# Reading a nanobody interface on CutA, one swap at a time

## The starting design

The target is the divalent-cation tolerance protein CutA from an unclassified Campylobacter. The binder is a nanobody, a single antibody domain that reaches its target mainly through three loops, here called loops 1, 2 and 3. Residues are numbered sequentially along each chain shown.

Target sequence: MIVLSTTASKKEAKALGKLLLEKRLVTCVQRLKIKSMYRWENTLCKAKEYLLILKTTKENLNELESIVKANHSYEVPQFVALKADFISKEYKKWLEKECKSVKNSKKNKA

Starting binder sequence: QVQLQESGGGLVQAGGSLRLSCTVSGRGYIGRAMGWFRQAAGKGREFVAAMDWRSKKPYHTDSVKGRFTISKDSAKNTMYLQMNSLKPEDTAVYYCAHGESLDGADDPSEYENWGQGTQVTVSS

Co-folded model of the target and the binder:
């Protein structure tokens, strides 16, 4: 899964990325400086922001979304998840290995 | 183009209060960072405070922290600077401005449009 989210500042992007890696909710955080144009409160707006590209598993999406919302400065943060139609075998193996495993949690409890 | 107009300046005694207003008007794109700067006679523009226009999160320079409060009335497209416990050192022309970046919210070169300024004079 690829998840897109956006932060207002570099400091916020770094802090959020570190938190998500520490919790193993993502394997990788990529950060891009972007320019945005959008509508907000009946006004046209523009901003320099940071796009976060998060690499994670489908099983972690619900917890990932909860943590992003709780730690985001925006009242309505961007959280858009995209399925990969194709992912190379070794990359997928690494991604799944380094993410928190819900299947491993079920094994340990059962 | 977005236009900014300050109001609320004036003469006040030390220890007093003023509220500055910055009204946003016109057509165009308003930047994410809305800032207050000040310029004393013979000096450059000094950062006072800024806010994230969307989230309303404030940023203040250390010398005004606890005395000045930045806020927004979204219905009126107006930013405020509430200035309390004013000191003679706060005497300056106060400018509002907007820019796209919050990373450089304290950097005047990151701001695109500026108001005309409003004079604040604090007497001892």
């Amino acid at each position: 899964m690829i998840v897109l989210s956006t932060t207002a500042s570099k400091k916020e992007a770094k802090a959020l990325g570190k938190l998500l890696l520490e919790k193993r909710l993502v394997t990788c955080v990529q950060r891009l400086k972007i320019k945005s144009m959008y509508r907000w409160e009946n006004t046209l707006c523009k901003a320099k922001e940071y796009l976060l590209i998060l690499k994670t598993t489908k099983e972690n999406l619900n917890e990932l979304e909860s943590i992003v919302k709780a730690n985001h400065s925006y009242e309505v943060p961007q959280f858009v998840a995209l399925k990969a139609d194709f992912i190379s075998k070794e990359y997928k193996k690494w991604l799944e290995k380094e993410c928190k495993s819900v299947k491993n949690s079920k094994k340990n409890k059962a | 183009q977005v236009q900014l107009q300050e109001s609320g300046g004036g003469l006040v005694q030390a220890g007093g209060s003023l509220r500055l207003s910055c009204t946003v008007s016109g057509r165009g794109y308003i930047g994410r960072a809305m800032g207050w700067f000040r310029q004393a006679a013979g000096k450059g523009r000094e950062f006072v405070a800024a806010m994230d226009w969307r989230s309303k999160k404030p940023y203040h320079t250390d010398s005004v922290k606890g005395r000045f409060t930045i806020s927004k009335d979204s219905a009126k497209n107006t930013m405020y600077l509430q200035m309390n416990s004013l000191k003679p050192e706060d005497t300056a022309v106060y400018y509002c401005a907007h820019g796209e970046s919050l990373d450089g919210a304290d950097d005047p070169s990151e701001y695109e449009n500026w108001g005309q300024g409003t004079q604040v004079t604090v007497s001892s």

In the starting model, loop 1 runs beside a target strand. Binder Ile30 and Arg32 pair backbone to backbone with target Leu44 and Lys46, while binder Tyr29 lies across target Met37, Leu44, Cys45 and Lys46. In loop 2, binder Arg54 rests among target Tyr38, Trp40 and Tyr74. Loop 3 brings acids to a basic surface: binder Glu100 and Glu112 pair with target Lys46, Glu110 with target Lys48, and Asp103 reaches target Lys10 and Tyr50. Beside the loops, framework residues Lys72 and Ser74 meet target Glu41.

Every structure and every outcome below is computed; no experiment has yet checked any of them. Each candidate is made from the best design so far, the parent, and replaces it only if it comes out ahead.

## Loops 1 and 2 over the strands

What does R32N/W53R do? In loop 1, binder Arg32 forms a salt bridge with target Glu49, hydrogen-bonds to target Tyr74 and touches target Ala47, besides its backbone pairing with Lys46. In loop 2, binder Trp53 has no lasting contact with the target.

Result: the candidate scores above the starting design and becomes the parent. Asn32 keeps the backbone pairing and the Ala47 contact, and hydrogen-bonds to target Tyr38. Arg53 now lies against target Trp40. Neighbouring Arg54 picks up the salt bridge with Glu49, which probably makes up for the charge lost at 32. The two swaps came together, so neither can claim the gain.

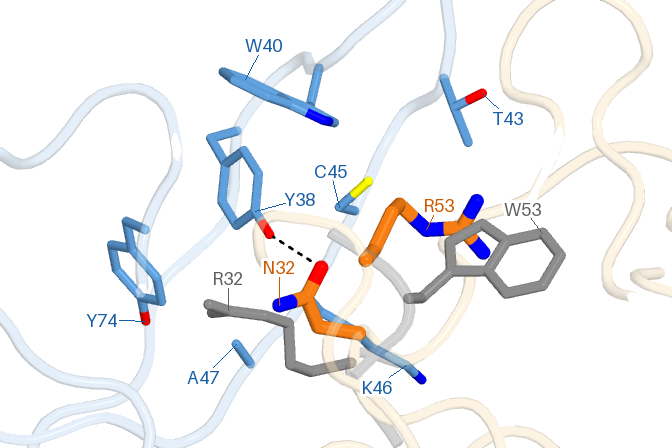
Close-up of R32N/W53R with target Tyr38, Trp40, Thr43, Cys45, Lys46, Ala47 and Tyr74; the old side chains are gray, the new ones orange and the target's residues blue. Only one of the repeated predictions is pictured each time, with dashes for its possible hydrogen bonds; the text counts only contacts that most of the models share.

Next along loop 2, binder Lys56 rests against target Glu75. Does K56S, which trades a long charged chain for a short polar one, matter?

Result: the candidate is level with the parent, which stays. Ser56 only grazes target Ser73 and Glu75. The lysine's contact probably contributes little to the predicted binding.

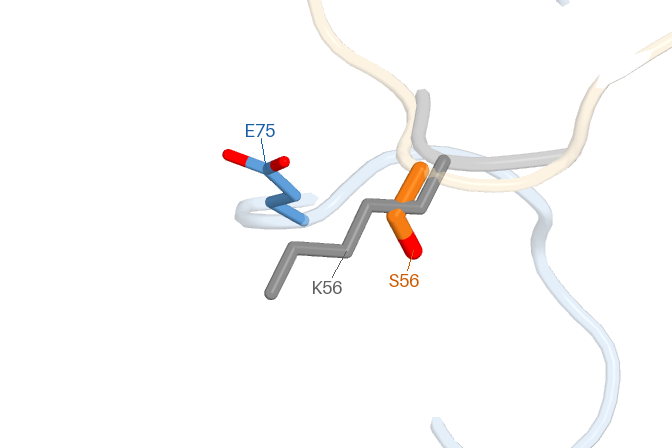
Close-up of K56S with target Glu75.

What about R53W/G104E? The first swap restores the starting tryptophan where binder Arg53 lies against target Trp40. The second puts an acid in loop 3, where binder Gly104 has no lasting target contact.

Result: the candidate falls far behind in the prediction, and the parent is kept. The model finds no placement reliable enough to read new contacts from. Tryptophan was present at 53 in the starting design, but there it sat beside Arg32 and without Glu104, so the fault cannot be assigned to either swap.

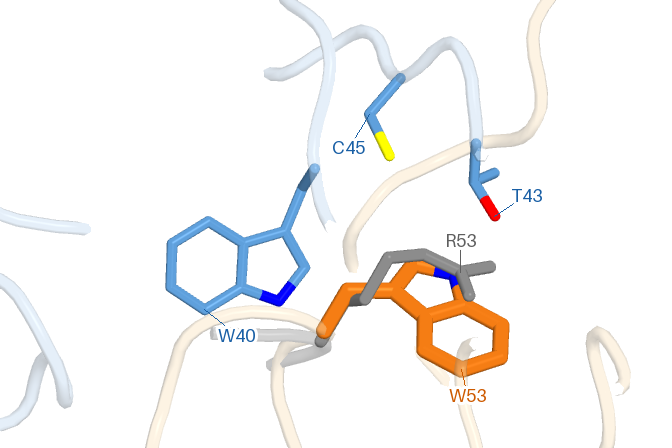
Close-up of R53W with target Trp40, Thr43 and Cys45.

## Loop 3, away from the contacts

Binder Ala105 sits in loop 3 without a lasting target contact. What follows from A105Y, which adds a large aromatic ring there?

Result: the modelled interaction gets stronger, and this candidate is the new parent. Yet Tyr105 makes no lasting target contact either. The one change listed at the interface is in loop 1, where binder Asn32 now also rests against target Tyr38. The contacts do not explain the gain; an effect on the shape of loop 3 is possible but not shown.

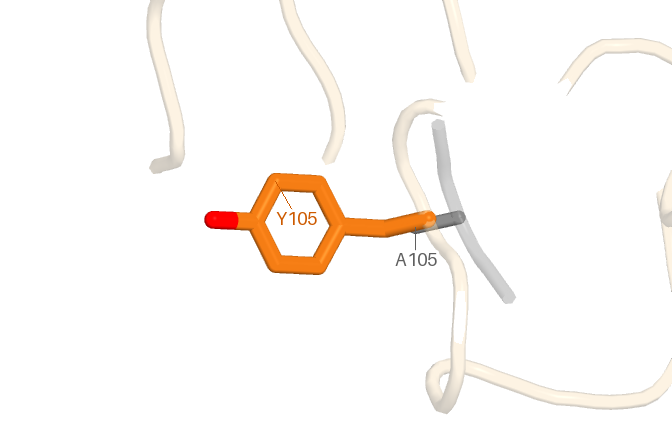
Close-up of A105Y; no target residue is close enough to be drawn.

## Loop 1 by Lys46, loop 2 by Ser73

Binder Gly31, in loop 1, just brushes target Lys46. Would G31D, which places an acid beside that base, help?

Result: the candidate scores below the parent and is set aside. Asp31 does form a salt bridge with Lys46, and binder Glu100 forms one with target Lys48, but binder Glu112 loses its own with Lys46. The new acid may simply compete for a lysine that is already well served.

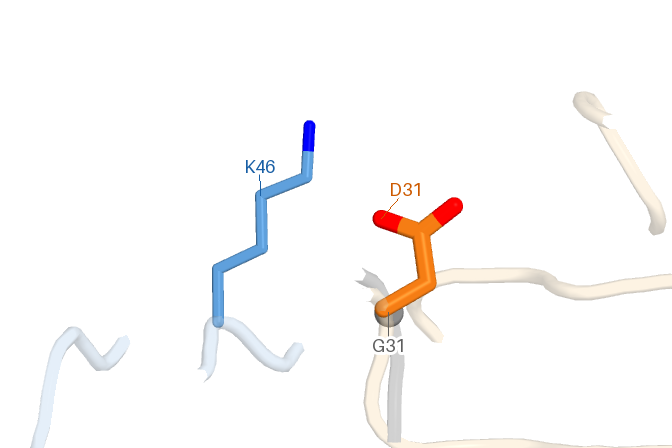
Close-up of G31D with target Lys46.

In loop 2, the side chain of binder Ser55 hydrogen-bonds to the backbone of target Ser73. What does S55G, which removes that side chain, do?

Result: the prediction puts the candidate behind, so the parent stands. Gly55 only skims target Ser73, Tyr74 and Glu75. Binder Lys56 gains a backbone pairing with Ser73 but leaves Glu75. The lost hydroxyl, and its hydrogen bond, is the likely cost.

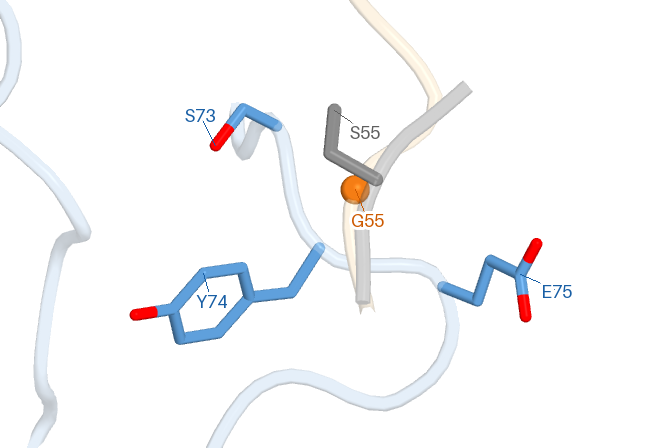
Close-up of S55G with target Ser73, Tyr74 and Glu75.

Now take Y29F/S55D. Binder Tyr29, in loop 1, covers target Met37, Leu44, Cys45 and Lys46; Phe29 keeps the ring but drops the hydroxyl. Asp55 replaces the serine bonded to the Ser73 backbone with an acid.

Result: the candidate scores far below the parent, which is retained. No trustworthy arrangement emerges, so the new contacts are unknown. Either the missing hydroxyl or the added charge could be at fault, and the pair leaves that open.

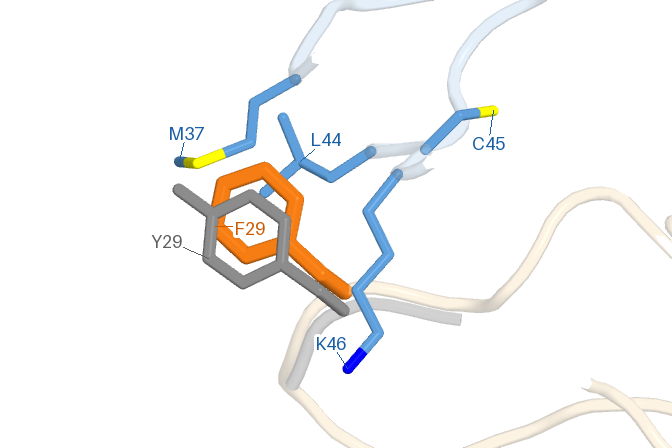
Close-up of Y29F with target Met37, Leu44, Cys45 and Lys46.

Back at binder Gly31, with its slight touch on target Lys46: what if the new side chain is polar but uncharged, as in G31N?

Result: this one also comes out behind, and the parent does not change. Asn31 touches Lys46 no more firmly than glycine did, while binder Glu100 shifts its salt bridge from Lys46 to target Lys48. Since both asparagine and aspartate score below glycine, the likelier problem is having a side chain here at all, not its charge.

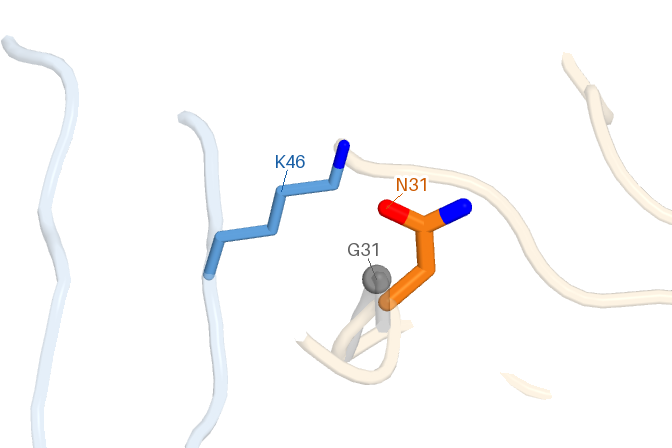
Close-up of G31N with target Lys46.

What does Y29K/R54Y do? Binder Tyr29 still spans Met37, Leu44, Cys45 and Lys46 of the target. Binder Arg54, in loop 2, hydrogen-bonds to target Tyr38 and Tyr74, forms a salt bridge with Glu49 and pairs through its backbone with Glu75.

Result: the modelled interaction gets far weaker, and the parent remains. The new side chains have no dependable position in the model. Lys29 would bring a positive charge near target Lys46, and Tyr54 would give up one facing Glu49; this candidate alone cannot say which matters more.

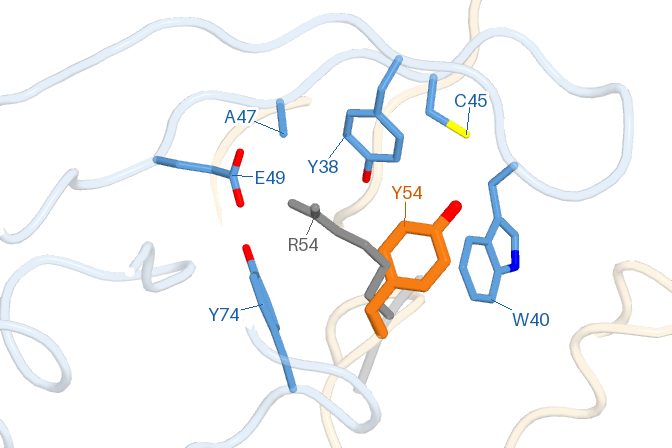
Close-up of R54Y with target Tyr38, Trp40, Cys45, Ala47, Glu49 and Tyr74.

## Loops 2 and 3 at the edges

Consider R53S/L102V. Binder Arg53 lies against target Trp40 from loop 2, and binder Leu102 rests on target Ala8 from loop 3. Both side chains become smaller.

Result: the candidate is behind in the prediction and is not carried forward. Val102 still rests on Ala8, whereas Ser53 no longer reaches Trp40 and only grazes target Tyr38. The visible loss is therefore at 53, probably because serine is too short, but the swaps were not separated.

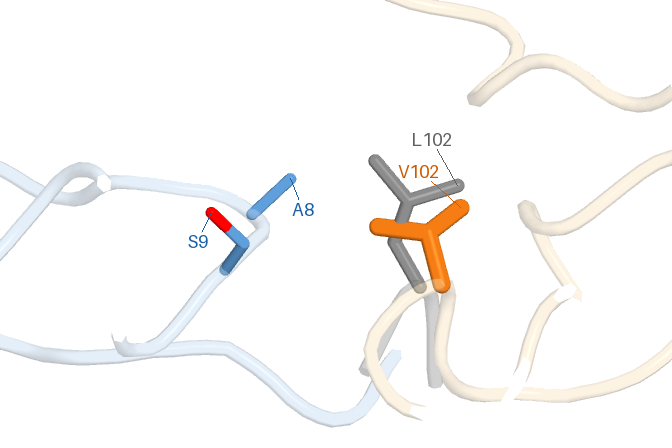
Close-up of L102V with target Ala8 and Ser9.

Binder Lys56 lies against target Glu75. Can an aromatic side chain, K56Y, take its place?

Result: there is no real difference from the parent, which stays. Tyr56 also rests on Glu75, though binder Asn32 loses its contact with target Tyr38. With serine and tyrosine both level with lysine, this position appears tolerant.

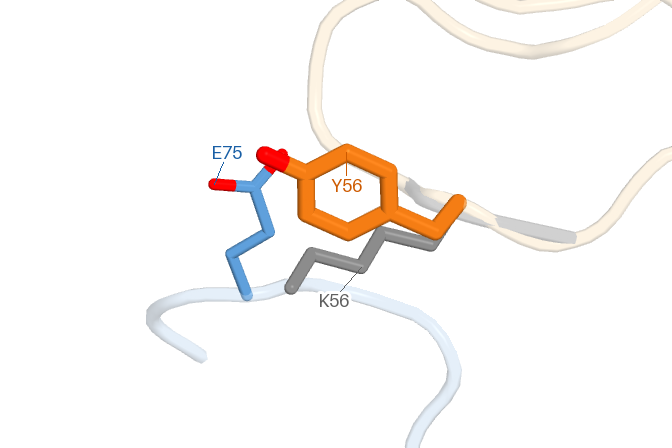
Close-up of K56Y with target Glu75.

What of G28M/D103N? Binder Gly28, at loop 1, just brushes target Leu44. Binder Asp103, in loop 3, hydrogen-bonds to the backbone of target Lys10 and to Tyr50, and touches Ser9.

Result: the candidate drops far below the parent, so nothing changes. The model gives no firm position for either new residue. Asn103 would lack the negative charge that suits a site beside Lys10, but bulky Met28 is an equally open suspect.

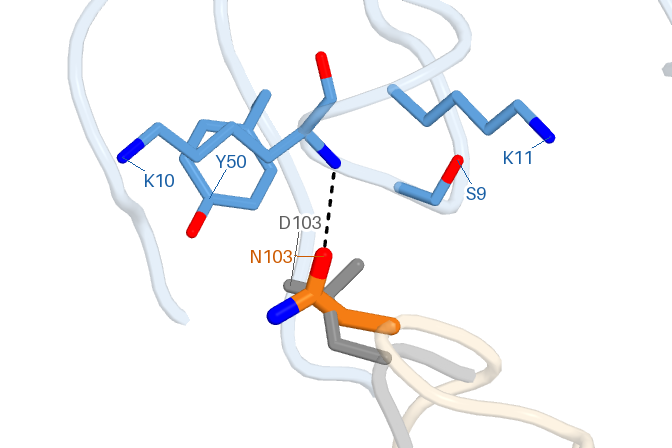
Close-up of D103N with target Ser9, Lys10, Lys11 and Tyr50.

## Loop 2 between the aromatics and the acids

Binder Arg54 sits with target Tyr38 and Tyr74, hydrogen-bonding to both, and pairs with Glu49 by charge and with Glu75 by backbone. With aromatic residues so close, how does R54W fare?

Result: far behind in the prediction; the parent holds its place. No contacts can be read with confidence. Tryptophan is aromatic but uncharged, so it could not replace the salt bridge with Glu49, a likely part of the loss.

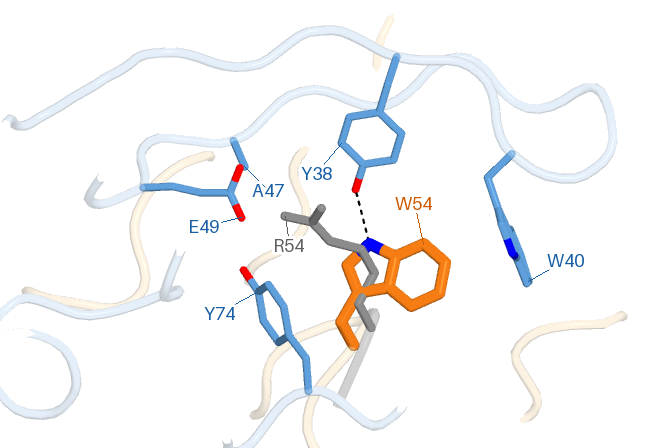
Close-up of R54W with target Tyr38, Trp40, Ala47, Glu49 and Tyr74.

Binder Ser55 holds the backbone of target Ser73. Does S55Q, longer but still able to hydrogen-bond, do as well?

Result: the candidate scores below the parent and goes no further. Gln55 hydrogen-bonds to the Ser73 side chain instead, and lies against Ser73 and Tyr74. Binder Lys72 loses a salt bridge with target Glu75. The extra length is probably a poor fit, since more contact at 55 brings no gain.

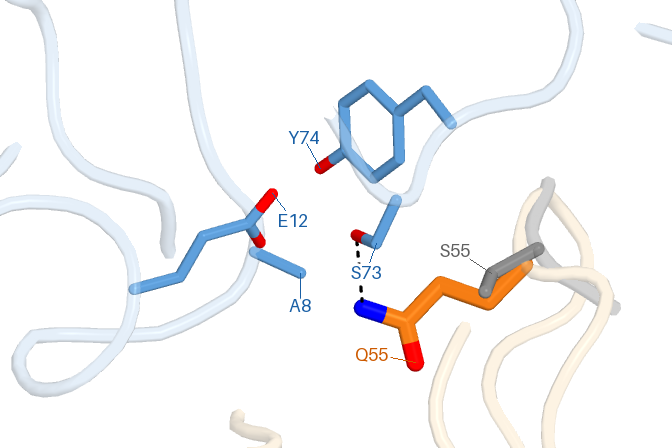
Close-up of S55Q with target Ala8, Glu12, Ser73 and Tyr74.

Binder Asp52, also in loop 2, only skims target Ala8 and Tyr74. What does D52S, which removes its charge, change?

Result: the candidate comes out ahead and becomes the parent. Ser52 itself does no more than skim Tyr74. Around it, binder Asn32 exchanges its contacts with target Tyr38 for a hydrogen bond to Tyr74, Ile30 reaches Thr43, and the backbone of Arg53 hydrogen-bonds to Trp40. The benefit is probably indirect, through these neighbours.

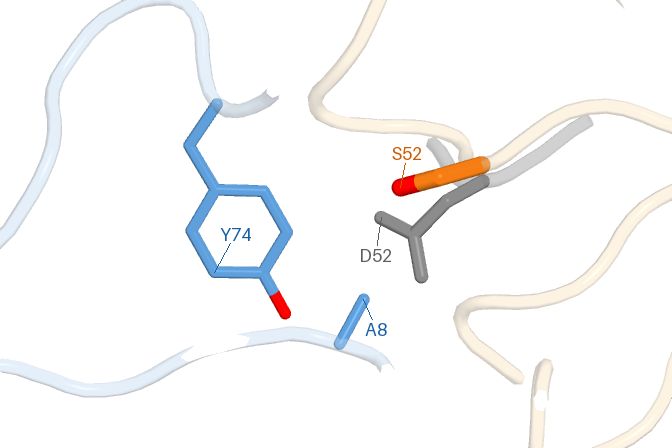
Close-up of D52S with target Ala8 and Tyr74.

## Loop 3 at Lys10 and Tyr50

Binder Asp103 hydrogen-bonds to the backbone of target Lys10 and to Tyr50. Does D103E, the same charge on a longer chain, keep both?

Result: it scores below the parent, which is kept. Glu103 holds the Lys10 backbone and touches Ser9 and Lys10, but its contact with Tyr50 is gone. The right charge at the wrong length is the likely trouble.

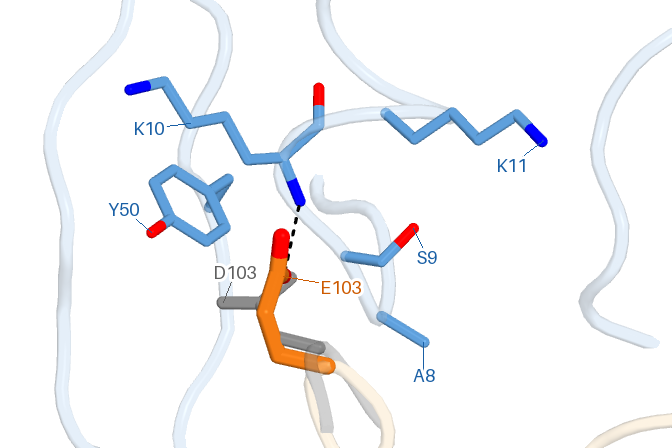
Close-up of D103E with target Ala8, Ser9, Lys10, Lys11 and Tyr50.

## Loop 2 at Glu49

In the current parent, binder Arg54 lies against target Tyr38, Trp40 and Tyr74, with its salt bridge to Glu49 and backbone pairing to Glu75. What does R54Y do on its own?

Result: the predicted interaction is far weaker, and the parent stands. This time the contacts are readable. Tyr54 keeps all three aromatic neighbours and the Glu75 pairing, and even adds a hydrogen bond to Tyr38, but the Glu49 salt bridge is gone. So are the hydrogen bonds of Asn32 to Tyr74 and Arg53 to Trp40. The missing positive charge is the likeliest cause, in line with the tryptophan result.

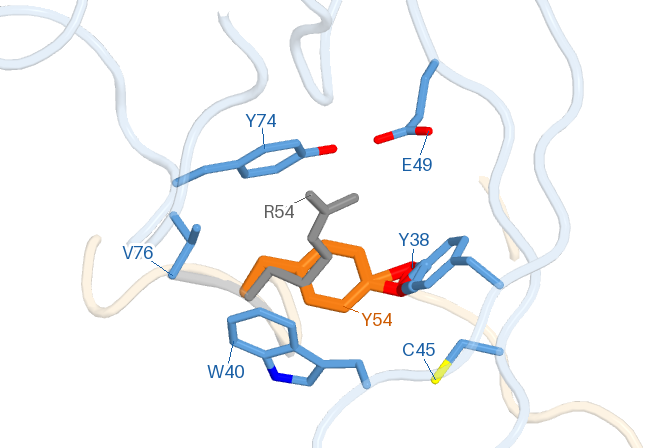
Close-up of R54Y with target Tyr38, Trp40, Cys45, Glu49, Tyr74 and Val76.

## What this target wants from a binder

The best design carries R32N/W53R, A105Y and D52S. It scores far above the starting design, with moderate confidence in its modelled interface.

Final binder sequence: QVQLQESGGGLVQAGGSLRLSCTVSGRGYIGNAMGWFRQAAGKGREFVAAMSRRSKKPYHTDSVKGRFTISKDSAKNTMYLQMNSLKPEDTAVYYCAHGESLDGYDDPSEYENWGQGTQVTVSS

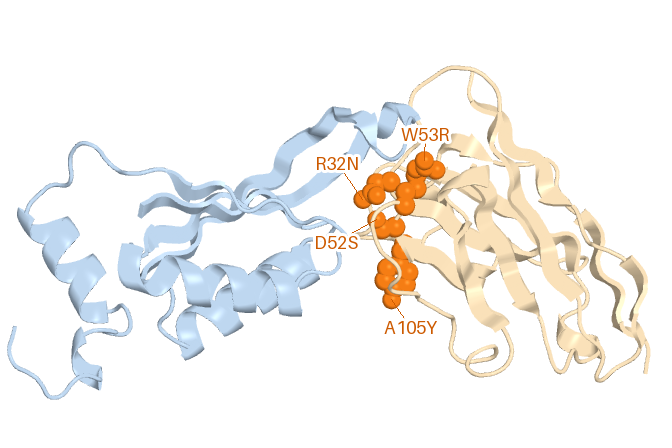
The whole final complex, with the target pale blue, the binder pale orange and the side chains that differ from the start as orange spheres.

The predictions favor a long, positively charged residue at binder 54, amid target Tyr38, Trp40 and Tyr74 and paired with Glu49. Tyrosine and tryptophan there both cost a great deal, so aromatic contact alone is not enough.

At 55 they favor a small hydroxyl side chain beside target Ser73: glycine loses the bond, and glutamine adds length without benefit. At 31 they favor glycine. Position 56 can vary, and at 52 serine is preferred to aspartate.

In loop 3, the basic patch of target Lys10, Lys46 and Lys48 suits acids. Asp103 does better than the longer glutamate; asparagine was tried only alongside G28M. Glu100 and Glu112 pair with Lys46 in the final model but were never varied. Tyr105 helps without a visible contact.

Some lessons stay tentative. Tyr29 covers much of the strand, and both candidates that changed it fell far behind, but each also changed loop 2. Arg53 looks useful near Trp40, though it was never tested alone.

The things to avoid are losing the positive charge facing Glu49, adding a side chain at 31, and assuming that one more contact means a better binder: Asp31 gained a salt bridge and still scored lower.